The target is a DJ-1/PfpI family protein from Paenibacillus odorifer.

Target sequence: MRKEVLMFLSNGYADWESGYISAELNKPESEYKVSTVALTSDNVKSMGGFTVVPDYTIDSLPAQYEMLILIGGTGWKDNSAITPVIEKCLQESVPIAAICDATTFFG

Starting nanobody, numbered sequentially along the chain: QVQLVESGGGLVQAGGSLRLSCAVSGRTDEDYILGWFRQAPGKEREFVATIRWSTGRTLYADSVKGRFTISRDTAKNMVFLQMNSLKIEDTALYYCAVMLPENPDSNIVLITEYYWGQGTQVTVSS

This is the structural model for those sequences.
Amino acid sequence: MRKEVLMFLSNGYADWESGYISAELNKPESEYKVSTVALTSDNVKSMGGFTVVPDYTIDSLPAQYEMLILIGGTGWKDNSAITPVIEKCLQESVPIAAICDATTFFG
Amino acid sequence: QVQLVESGGGLVQAGGSLRLSCAVSGRTDEDYILGWFRQAPGKEREFVATIRWSTGRTLYADSVKGRFTISRDTAKNMVFLQMNSLKIEDTALYYCAVMLPENPDSNIVLITEYYWGQGTQVTVSS
Repeated sequence: MRKEVLMFLSNGYADWESGYISAELNKPESEYKVSTVALTSDNVKSMGGFTVVPDYTIDSLPAQYEMLILIGGTGWKDNSAITPVIEKCLQESVPIAAICDATTFFG
Repeated sequence: QVQLVESGGGLVQAGGSLRLSCAVSGRTDEDYILGWFRQAPGKEREFVATIRWSTGRTLYADSVKGRFTISRDTAKNMVFLQMNSLKIEDTALYYCAVMLPENPDSNIVLITEYYWGQGTQVTVSS
């Protein structure tokens, strides 16, 4: 059974940040799989113009996952609704990675 | 390795105040995210507040905003939690924690190392 990694995407997310990570982790020989998370069930538009249907919303996350990855992008200041998910990761010692604009959450 | 020692817990009446302290030792030359978490009997551990060591940036759980203040003393390597207007539901074992962010380059924050204290009991009576 493949271990689930959650990738948070918001409108304007940076394609190159998400693309390399998800492509590598979703390889057939990988022990991981990547699932996408968004603030709502609405489709998410990338910086490069792709439209993604999220696998989860912040209200429908799986009970267990191995890591939370926060993808940067132009709209990152508007993502305060992700805060409870980050808090839960901290209290459960779940690894977190934040990239580019997403790092501003941690100061 | 990082060592954390909490103190300042005790019994207090509802509406009262307590100040918790956490002494941090070990890898003190690191830039940390430090925080307070709590666990009441039969409940899961709950986030309370964090502070970024280098910047002083804080984050609070909604349940404690306006009542609790996290702060740091960089000279003494200590983190504090000032708890005012205490409620019975604030009764819990309070843990100090350190999260060690890594910066493999300037555009990435990676948090994989968590260190937890043993906790200090706060009991709020009516």

Every structure described here, and every gain, loss or neutral effect, is a computational estimate rather than a measurement.

## Trial 1: CDR1 and CDR2

Following Ile33Val, Arg52Asn and Thr55Lys, the complex shows severely impaired predicted binding, so the starting design remains the current lead. In that design, binder Arg52 hydrogen-bonds to the backbone of target Phe106, while binder Ile33 and Thr55 graze target Phe106 and Gly107, respectively. The variant cannot be placed reliably, leaving the cause open.

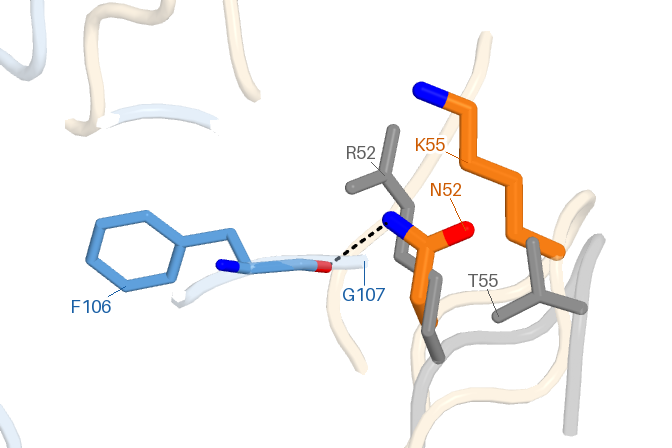
Arg52Asn and Thr55Lys near target Phe106 and Gly107, with old side chains gray, new ones orange and target residues blue. The close-ups each come from a single predicted structure, whose polar contacts are dashed; a bond that most other predictions lack is treated as absent in the text.

## Trial 2: A swap in each loop

The variant with Ile33Pro, Leu59Ile and Tyr114Ile is predicted to perform far worse than the current lead. Before the swaps, CDR2's Leu59 rests against target Thr83 and Phe105. CDR3's Tyr114 covers target Leu90, Ser93 and Val94 and hydrogen-bonds to the Val94 backbone. No dependable complex emerges; either patch may be disturbed, or proline may distort CDR1.

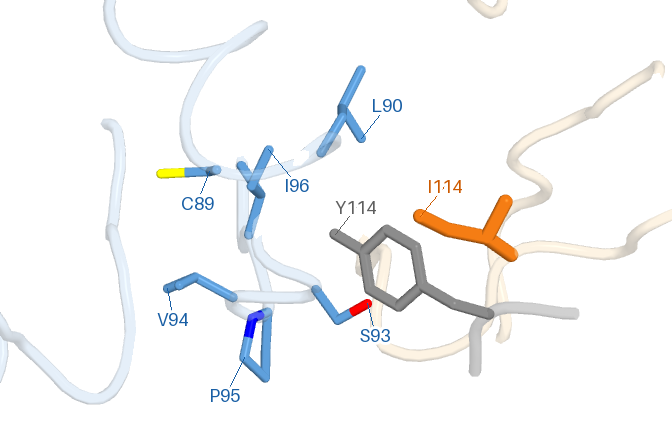
Tyr114Ile beside target Leu90, Ser93 and Val94.

## Trial 3: Positions 52, 109 and 110

Compared with the current lead, the binder carrying Arg52Ser, Val109Leu and Leu110Arg shows a large loss of computed affinity. The lead's CDR3 runs along a target strand, with Val109 pairing backbones with target Ala98 and Leu110 lying against target Ala97. A charge may suit this nonpolar spot poorly, but the variant's placement is too uncertain to tell.

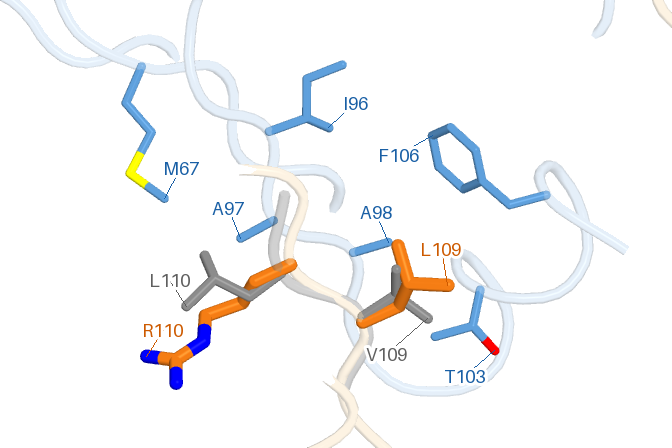
Val109Leu and Leu110Arg near target Ala97, Ala98 and Thr103.

## Trial 4: Positions 57 and 109

Arg57Lys and Val109Ile are predicted to leave the nanobody binding more tightly, and this variant becomes the current lead. In CDR2, Lys57 keeps arginine's hydrogen bond to the target Thr104 backbone, adds one to the Phe105 backbone and contacts Gly107. Binder Ile109, a carbon larger than valine, retains target Ala98 and Thr103 and reaches Phe106. Binder Met99 also meets target Leu90. Either swap could supply the gain.

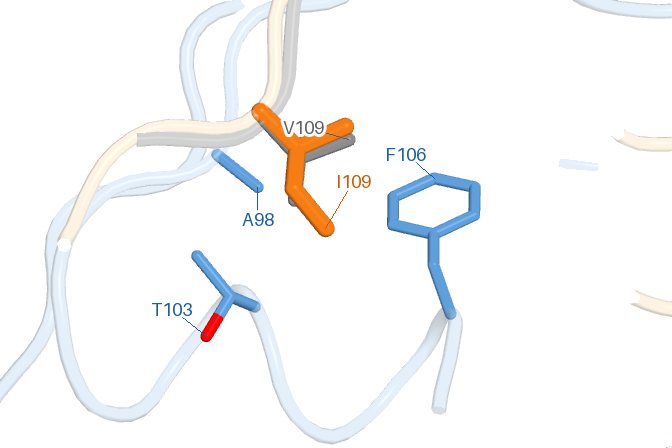
Val109Ile among target Ala98, Thr103 and Phe106.

## Trial 5: Positions 52, 55 and 101

The predicted effect of Arg52Val, Thr55Ser and Pro101Met on binding is an improvement, and all three join the current lead. Binder Arg52 already only skims target Phe106 and Gly107, so it probably has little to lose. Val52 and CDR3's Met101 lightly touch target Phe106, and Ser55 stays near target Gly107. Binder Ile111 gains packing with target Ile96, but other contacts lapse, so the structure gives no clear explanation.

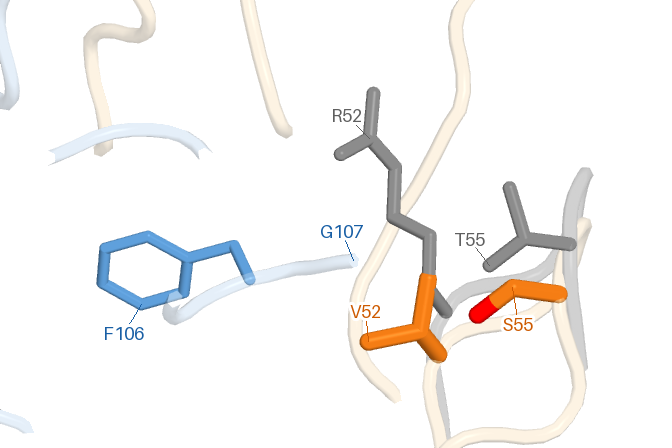
Arg52Val and Thr55Ser near target Phe106 and Gly107.

## Trial 6: Positions 50, 55 and 114

The variant with Thr50Gly, Ser55Thr and Tyr114Gly is dropped, as it is predicted to bind worse. The glycines erase Tyr114's contacts and Thr50's faint touch on target Leu90, and framework Trp116 lets go of target Gln91 and Ser93. New contacts, including binder Thr55 with target Gly107 and binder Glu113 with target Ser93, apparently fail to compensate.

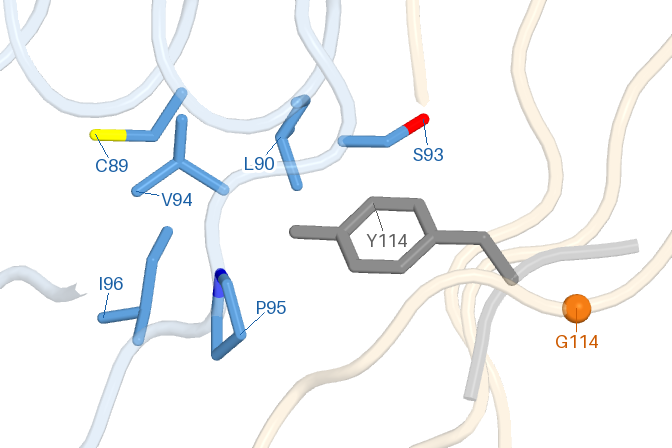
Tyr114Gly beside target Leu90, Ser93 and Val94.

## Trial 7: Positions 111 and 114

Following Ile111Leu and Tyr114Ala, modelled binding falls far below that of the current lead. Binder Leu111 preserves the backbone pairing with target Ile96 and the packing against Ile96 and Phe106, whereas Ala114 scarcely reaches target Ser93. The missing ring is the visible loss, although leucine's different branching may also cost something.

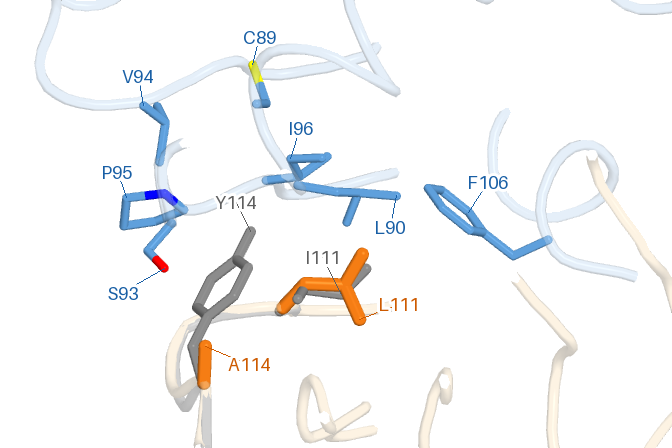
Ile111Leu and Tyr114Ala with target Ser93, Ile96 and Phe106.

## Trial 8: Positions 59, 110 and 114

Against the target, the variant with Leu59Gly, Leu110Arg and Tyr114Asn is expected to perform much worse than the current lead. The swaps replace side chains that cover target Phe105, Ala97 and Leu90, respectively. Loss of nonpolar surface is a plausible cause, but there is no trustworthy complex to inspect.

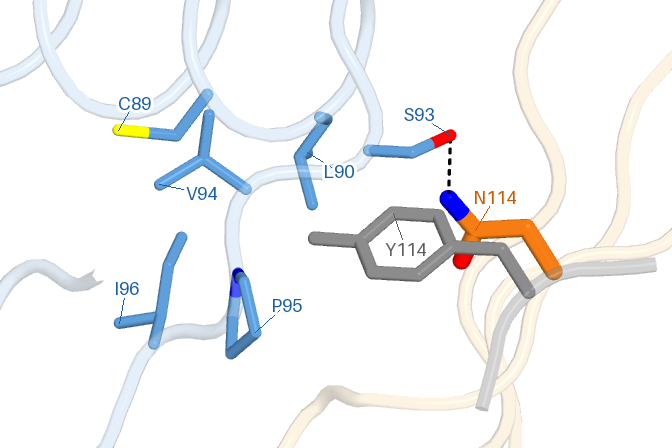
Tyr114Asn near target Leu90, Ser93 and Val94.

## Trial 9: Positions 108, 109 and 111

Relative to the current lead, the binder carrying Ile108Thr, Ile109Val and Ile111Asn shows a steep loss of predicted affinity. Its position on the target is unresolved. Binder Ile108 makes only glancing contact, and valine serves at 109 in the starting design, so suspicion falls on polar Asn111, which replaces a side chain lying against target Ile96 and Phe106.

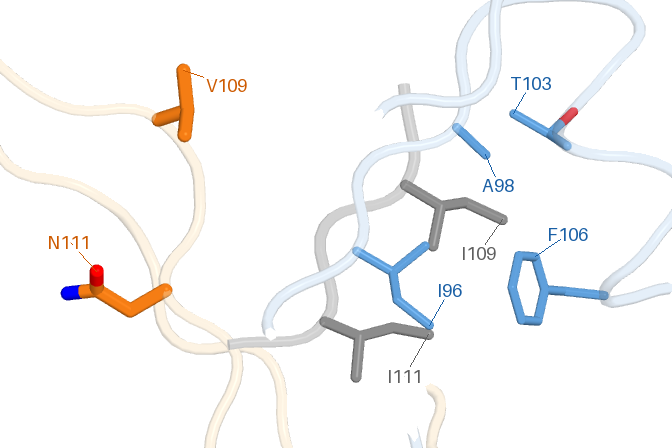
Ile109Val and Ile111Asn, laid onto the earlier design's pose, near target Ile96, Ala98 and Phe106.

## Trial 10: Positions 30 and 114

Glu30Ile and Tyr114Phe are expected to leave binding about as tight as before, and the current lead stands. Position 30 in CDR1 makes no lasting contact in either form. Binder Phe114 gives up the hydrogen bond to target Val94 but still covers Leu90, Ser93 and Val94 and adds Pro95. This suggests that the ring matters more than its hydroxyl.

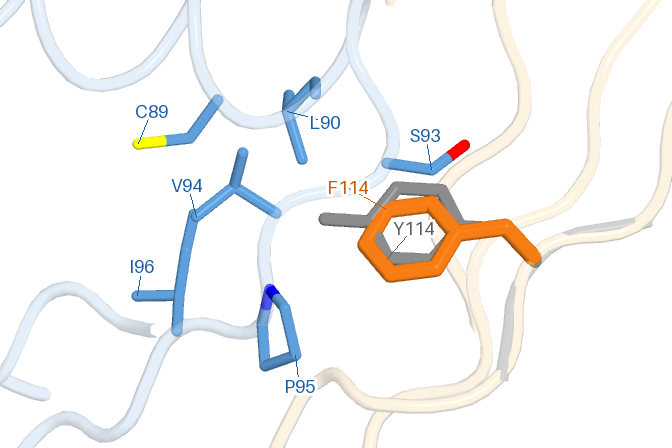
Tyr114Phe with target Leu90, Ser93, Val94 and Pro95.

## Trial 11: Positions 33, 34 and 106

Judged against the current lead, the computed effect of Ile33Leu, Leu34Ala and Ser106Pro is improved binding, and all are carried forward. Binder Leu33 spans target Leu90 and Phe106, where isoleucine meets only Phe106, and binder Met101 settles against that same ring. Binder positions 34 and 106 have no stable target contact before or after, so any contribution is probably indirect, perhaps through proline stiffening CDR3.

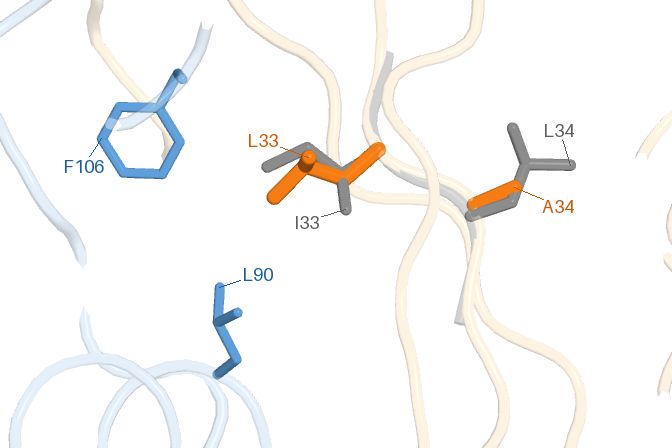
Ile33Leu and Leu34Ala with target Leu90 and Phe106.

## Trial 12: Positions 108, 110 and 111

The variant with Ile108Phe, Leu110Ser and Ile111Phe is set aside, with far weaker predicted binding. Binder Phe108 gains packing against target Ala97 and Ile99, Ser110 still meets target Ala97, and Phe111 contacts target Ile96 and Phe106. However, binder Leu33 and Met101 both lose target Phe106, suggesting that a ring at 111 crowds its neighbours away.

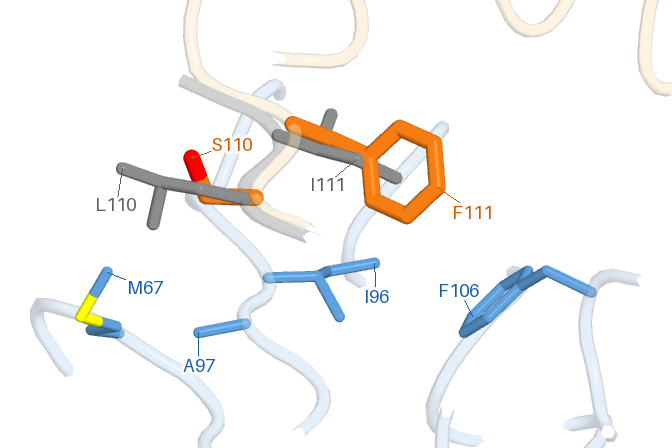
Ile111Phe and Leu110Ser near target Ile96, Ala97 and Phe106.

## Trial 13: Positions 59, 109 and 112

Following Leu59Met, Ile109Phe and Thr112Trp, predicted binding is greatly impaired relative to the current lead. Binder Phe109 adds packing with target Ala98 and Phe106, and Trp112 leans on target Pro95. Yet binder Met59 loses target Thr83, and binder Leu33 and Met101 again part from target Phe106. Added bulk seems to displace existing contacts.

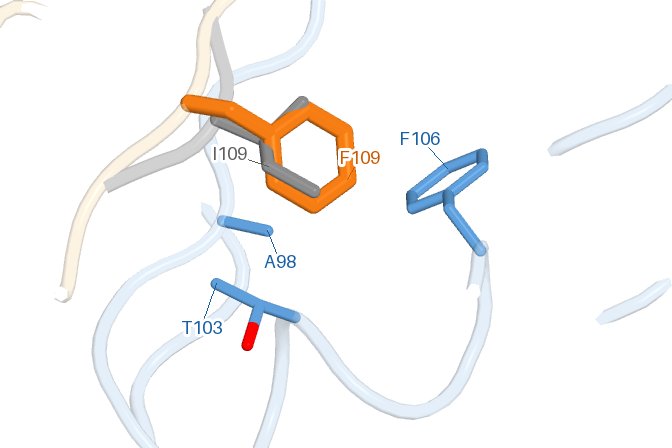
Ile109Phe among target Ala98, Thr103 and Phe106.

## Trial 14: Positions 109 and 111

The variant with Ile109Met and Ile111Ser performs far worse than the current lead in the prediction. Backbone pairing survives, while binder Met109 shifts its packing from target Thr103 to Ala98 and Phe106. Binder Ser111 adds a hydrogen bond to the target Ile96 backbone but no longer reaches Phe106. That bond probably cannot replace nonpolar burial.

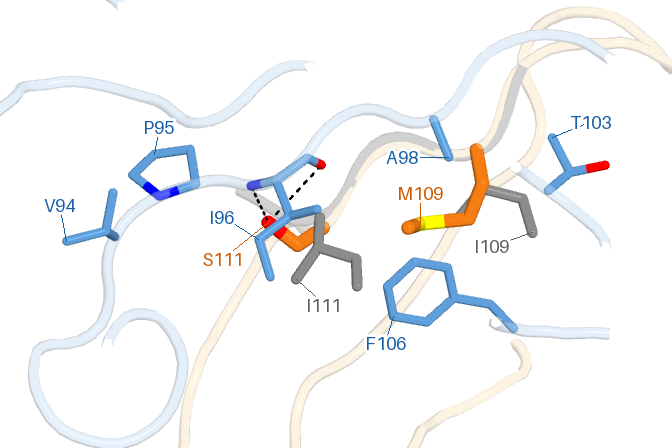
Ile109Met and Ile111Ser with target Ile96, Ala98, Thr103 and Phe106.

## Trial 15: Positions 55 and 107

In comparison to the current lead, the binder carrying Ser55Asn and Asn107Ser shows essentially no change in computed affinity, and neither swap is kept. Binder Ser107 maintains asparagine's packing and backbone pairing with target Cys100, consistent with a mostly main-chain contact. Binder Asn55 gains a hydrogen bond to the target Phe106 backbone without evident net benefit.

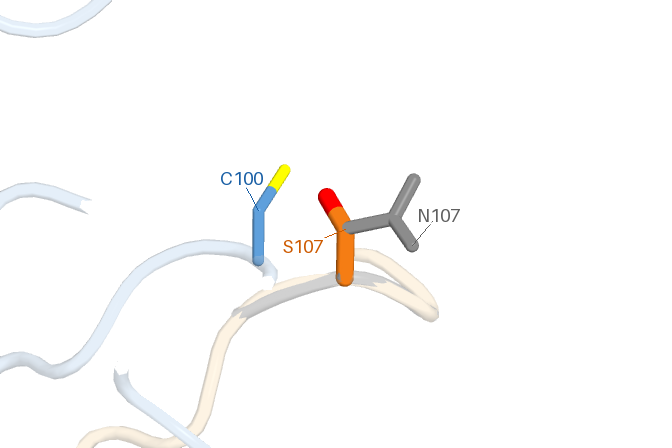
Asn107Ser beside target Cys100.

## Trial 16: Positions 107, 109 and 111

Asn107Met, Ile109Trp and Ile111Phe are predicted to leave the nanobody binding much less tightly than the current lead. Backbone pairing with target Cys100, Ala98 and Ile96 persists. Both new rings press against target Phe106, while binder Met101 loses it. Overfilling is a reasonable inference, though the contacts alone hardly explain so large a drop.

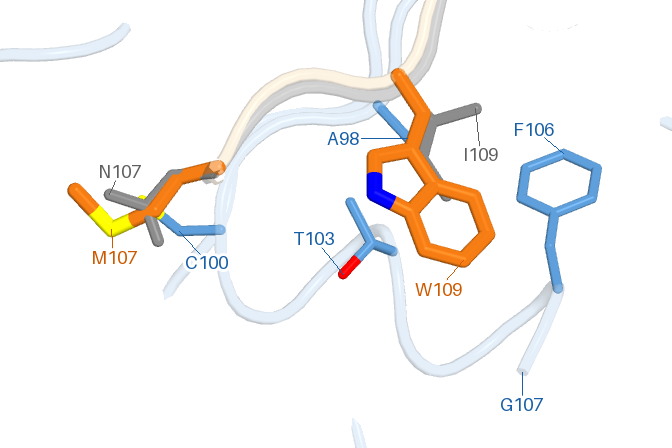
Ile109Trp and Asn107Met near target Ala98, Cys100 and Phe106.

## Trial 17: Positions 109, 111 and 114

The modelled effect of Ile109Leu, Ile111Phe and Tyr114Gln on binding is a large reduction from the current lead. Binder Gln114 hydrogen-bonds to target Ser93 and the Leu90 backbone but forfeits packing with Leu90 and Val94. Binder Leu109 trades target Thr103 for Phe106, which binder Phe111 also contacts while Leu33 and Met101 withdraw. Crowding and the loss of tyrosine's ring may both contribute.

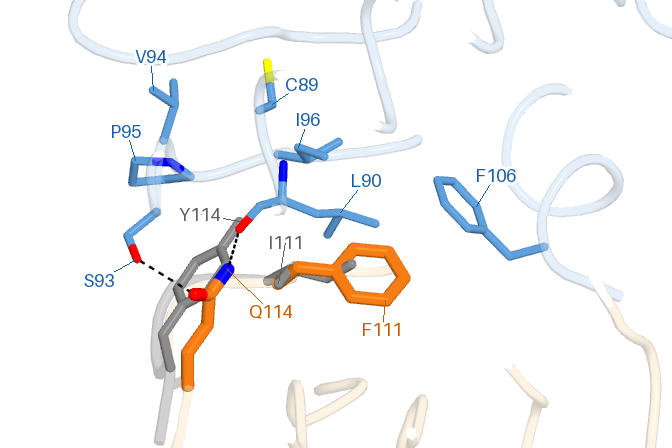
Tyr114Gln and Ile111Phe with target Leu90, Ser93, Ile96 and Phe106.

## Trial 18: Positions 33, 109 and 112

The variant with Leu33Met, Ile109Leu and Thr112Leu brings no clear gain or loss in predicted binding, so the current lead stays. Binder Met33 still bridges target Leu90 and Phe106, and Leu112 only brushes target Met67 and Pro95. Binder Leu109 keeps target Ala98 and Thr103 and adds Phe106, perhaps offsetting packing lost by binder Leu59 and Met101. Leucine at 109 therefore seems unlikely to explain trials 3 and 17 by itself.

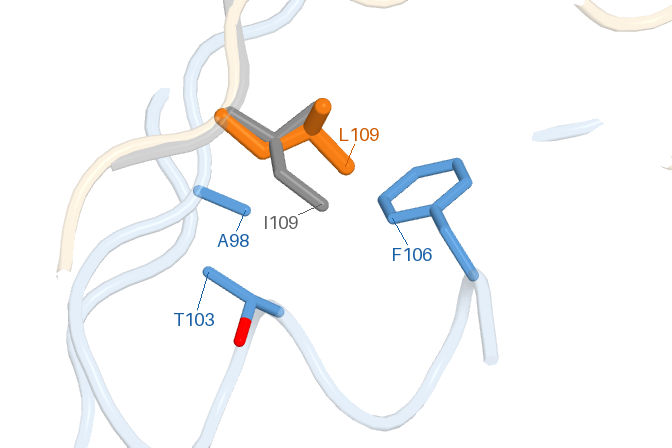
Ile109Leu among target Ala98, Thr103 and Phe106.

## The resulting design

The best design comes from trial 11 and is predicted to bind far better than the start, with a confidently modelled interface. It carries Ile33Leu, Leu34Ala, Arg52Val, Thr55Ser, Arg57Lys, Pro101Met, Ser106Pro and Val109Ile.

Final sequence: QVQLVESGGGLVQAGGSLRLSCAVSGRTDEDYLAGWFRQAPGKEREFVATIVWSSGKTLYADSVKGRFTISRDTAKNMVFLQMNSLKIEDTALYYCAVMLMENPDPNIILITEYYWGQGTQVTVSS

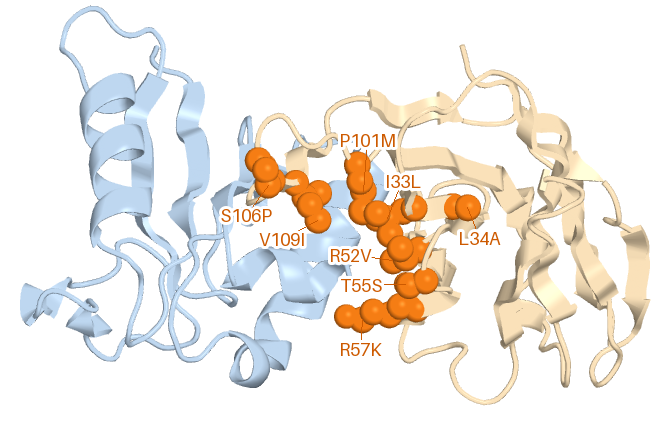
The final complex, with the target pale blue, the binder pale orange and side chains that differ from the start as orange spheres.

The predictions favor a binder whose CDR3 pairs with the target's strand, joining positions 107, 109 and 111 to the backbones of target Cys100, Ala98 and Ile96. That pairing persists even in some heavy losses, so side-chain fit appears to matter too. The favored choices are isoleucine or leucine at 109, leucine at 110 and isoleucine at 111, with tyrosine or phenylalanine at 114 covering target Leu90, Ser93 and Val94.

Around this core, they favor leucine or methionine at binder position 33 to bridge target Leu90 and Phe106, methionine at 101, leucine at 59, and lysine at 57 to hydrogen-bond with the backbone of target Thr104 and Phe105. Framework Phe37, Arg45, Phe47 and Trp116, never varied, hold the target's stretch from Glu87 to Ser93.

Disfavored designs have aromatic bulk at binder position 109 or 111, polar or charged residues at 110 or 111, or no ring at 114. Because every trial combines swaps, these preferences are inferences from recurring patterns. Together they favor medium-sized aliphatic side chains that share target Phe106 without crowding one another.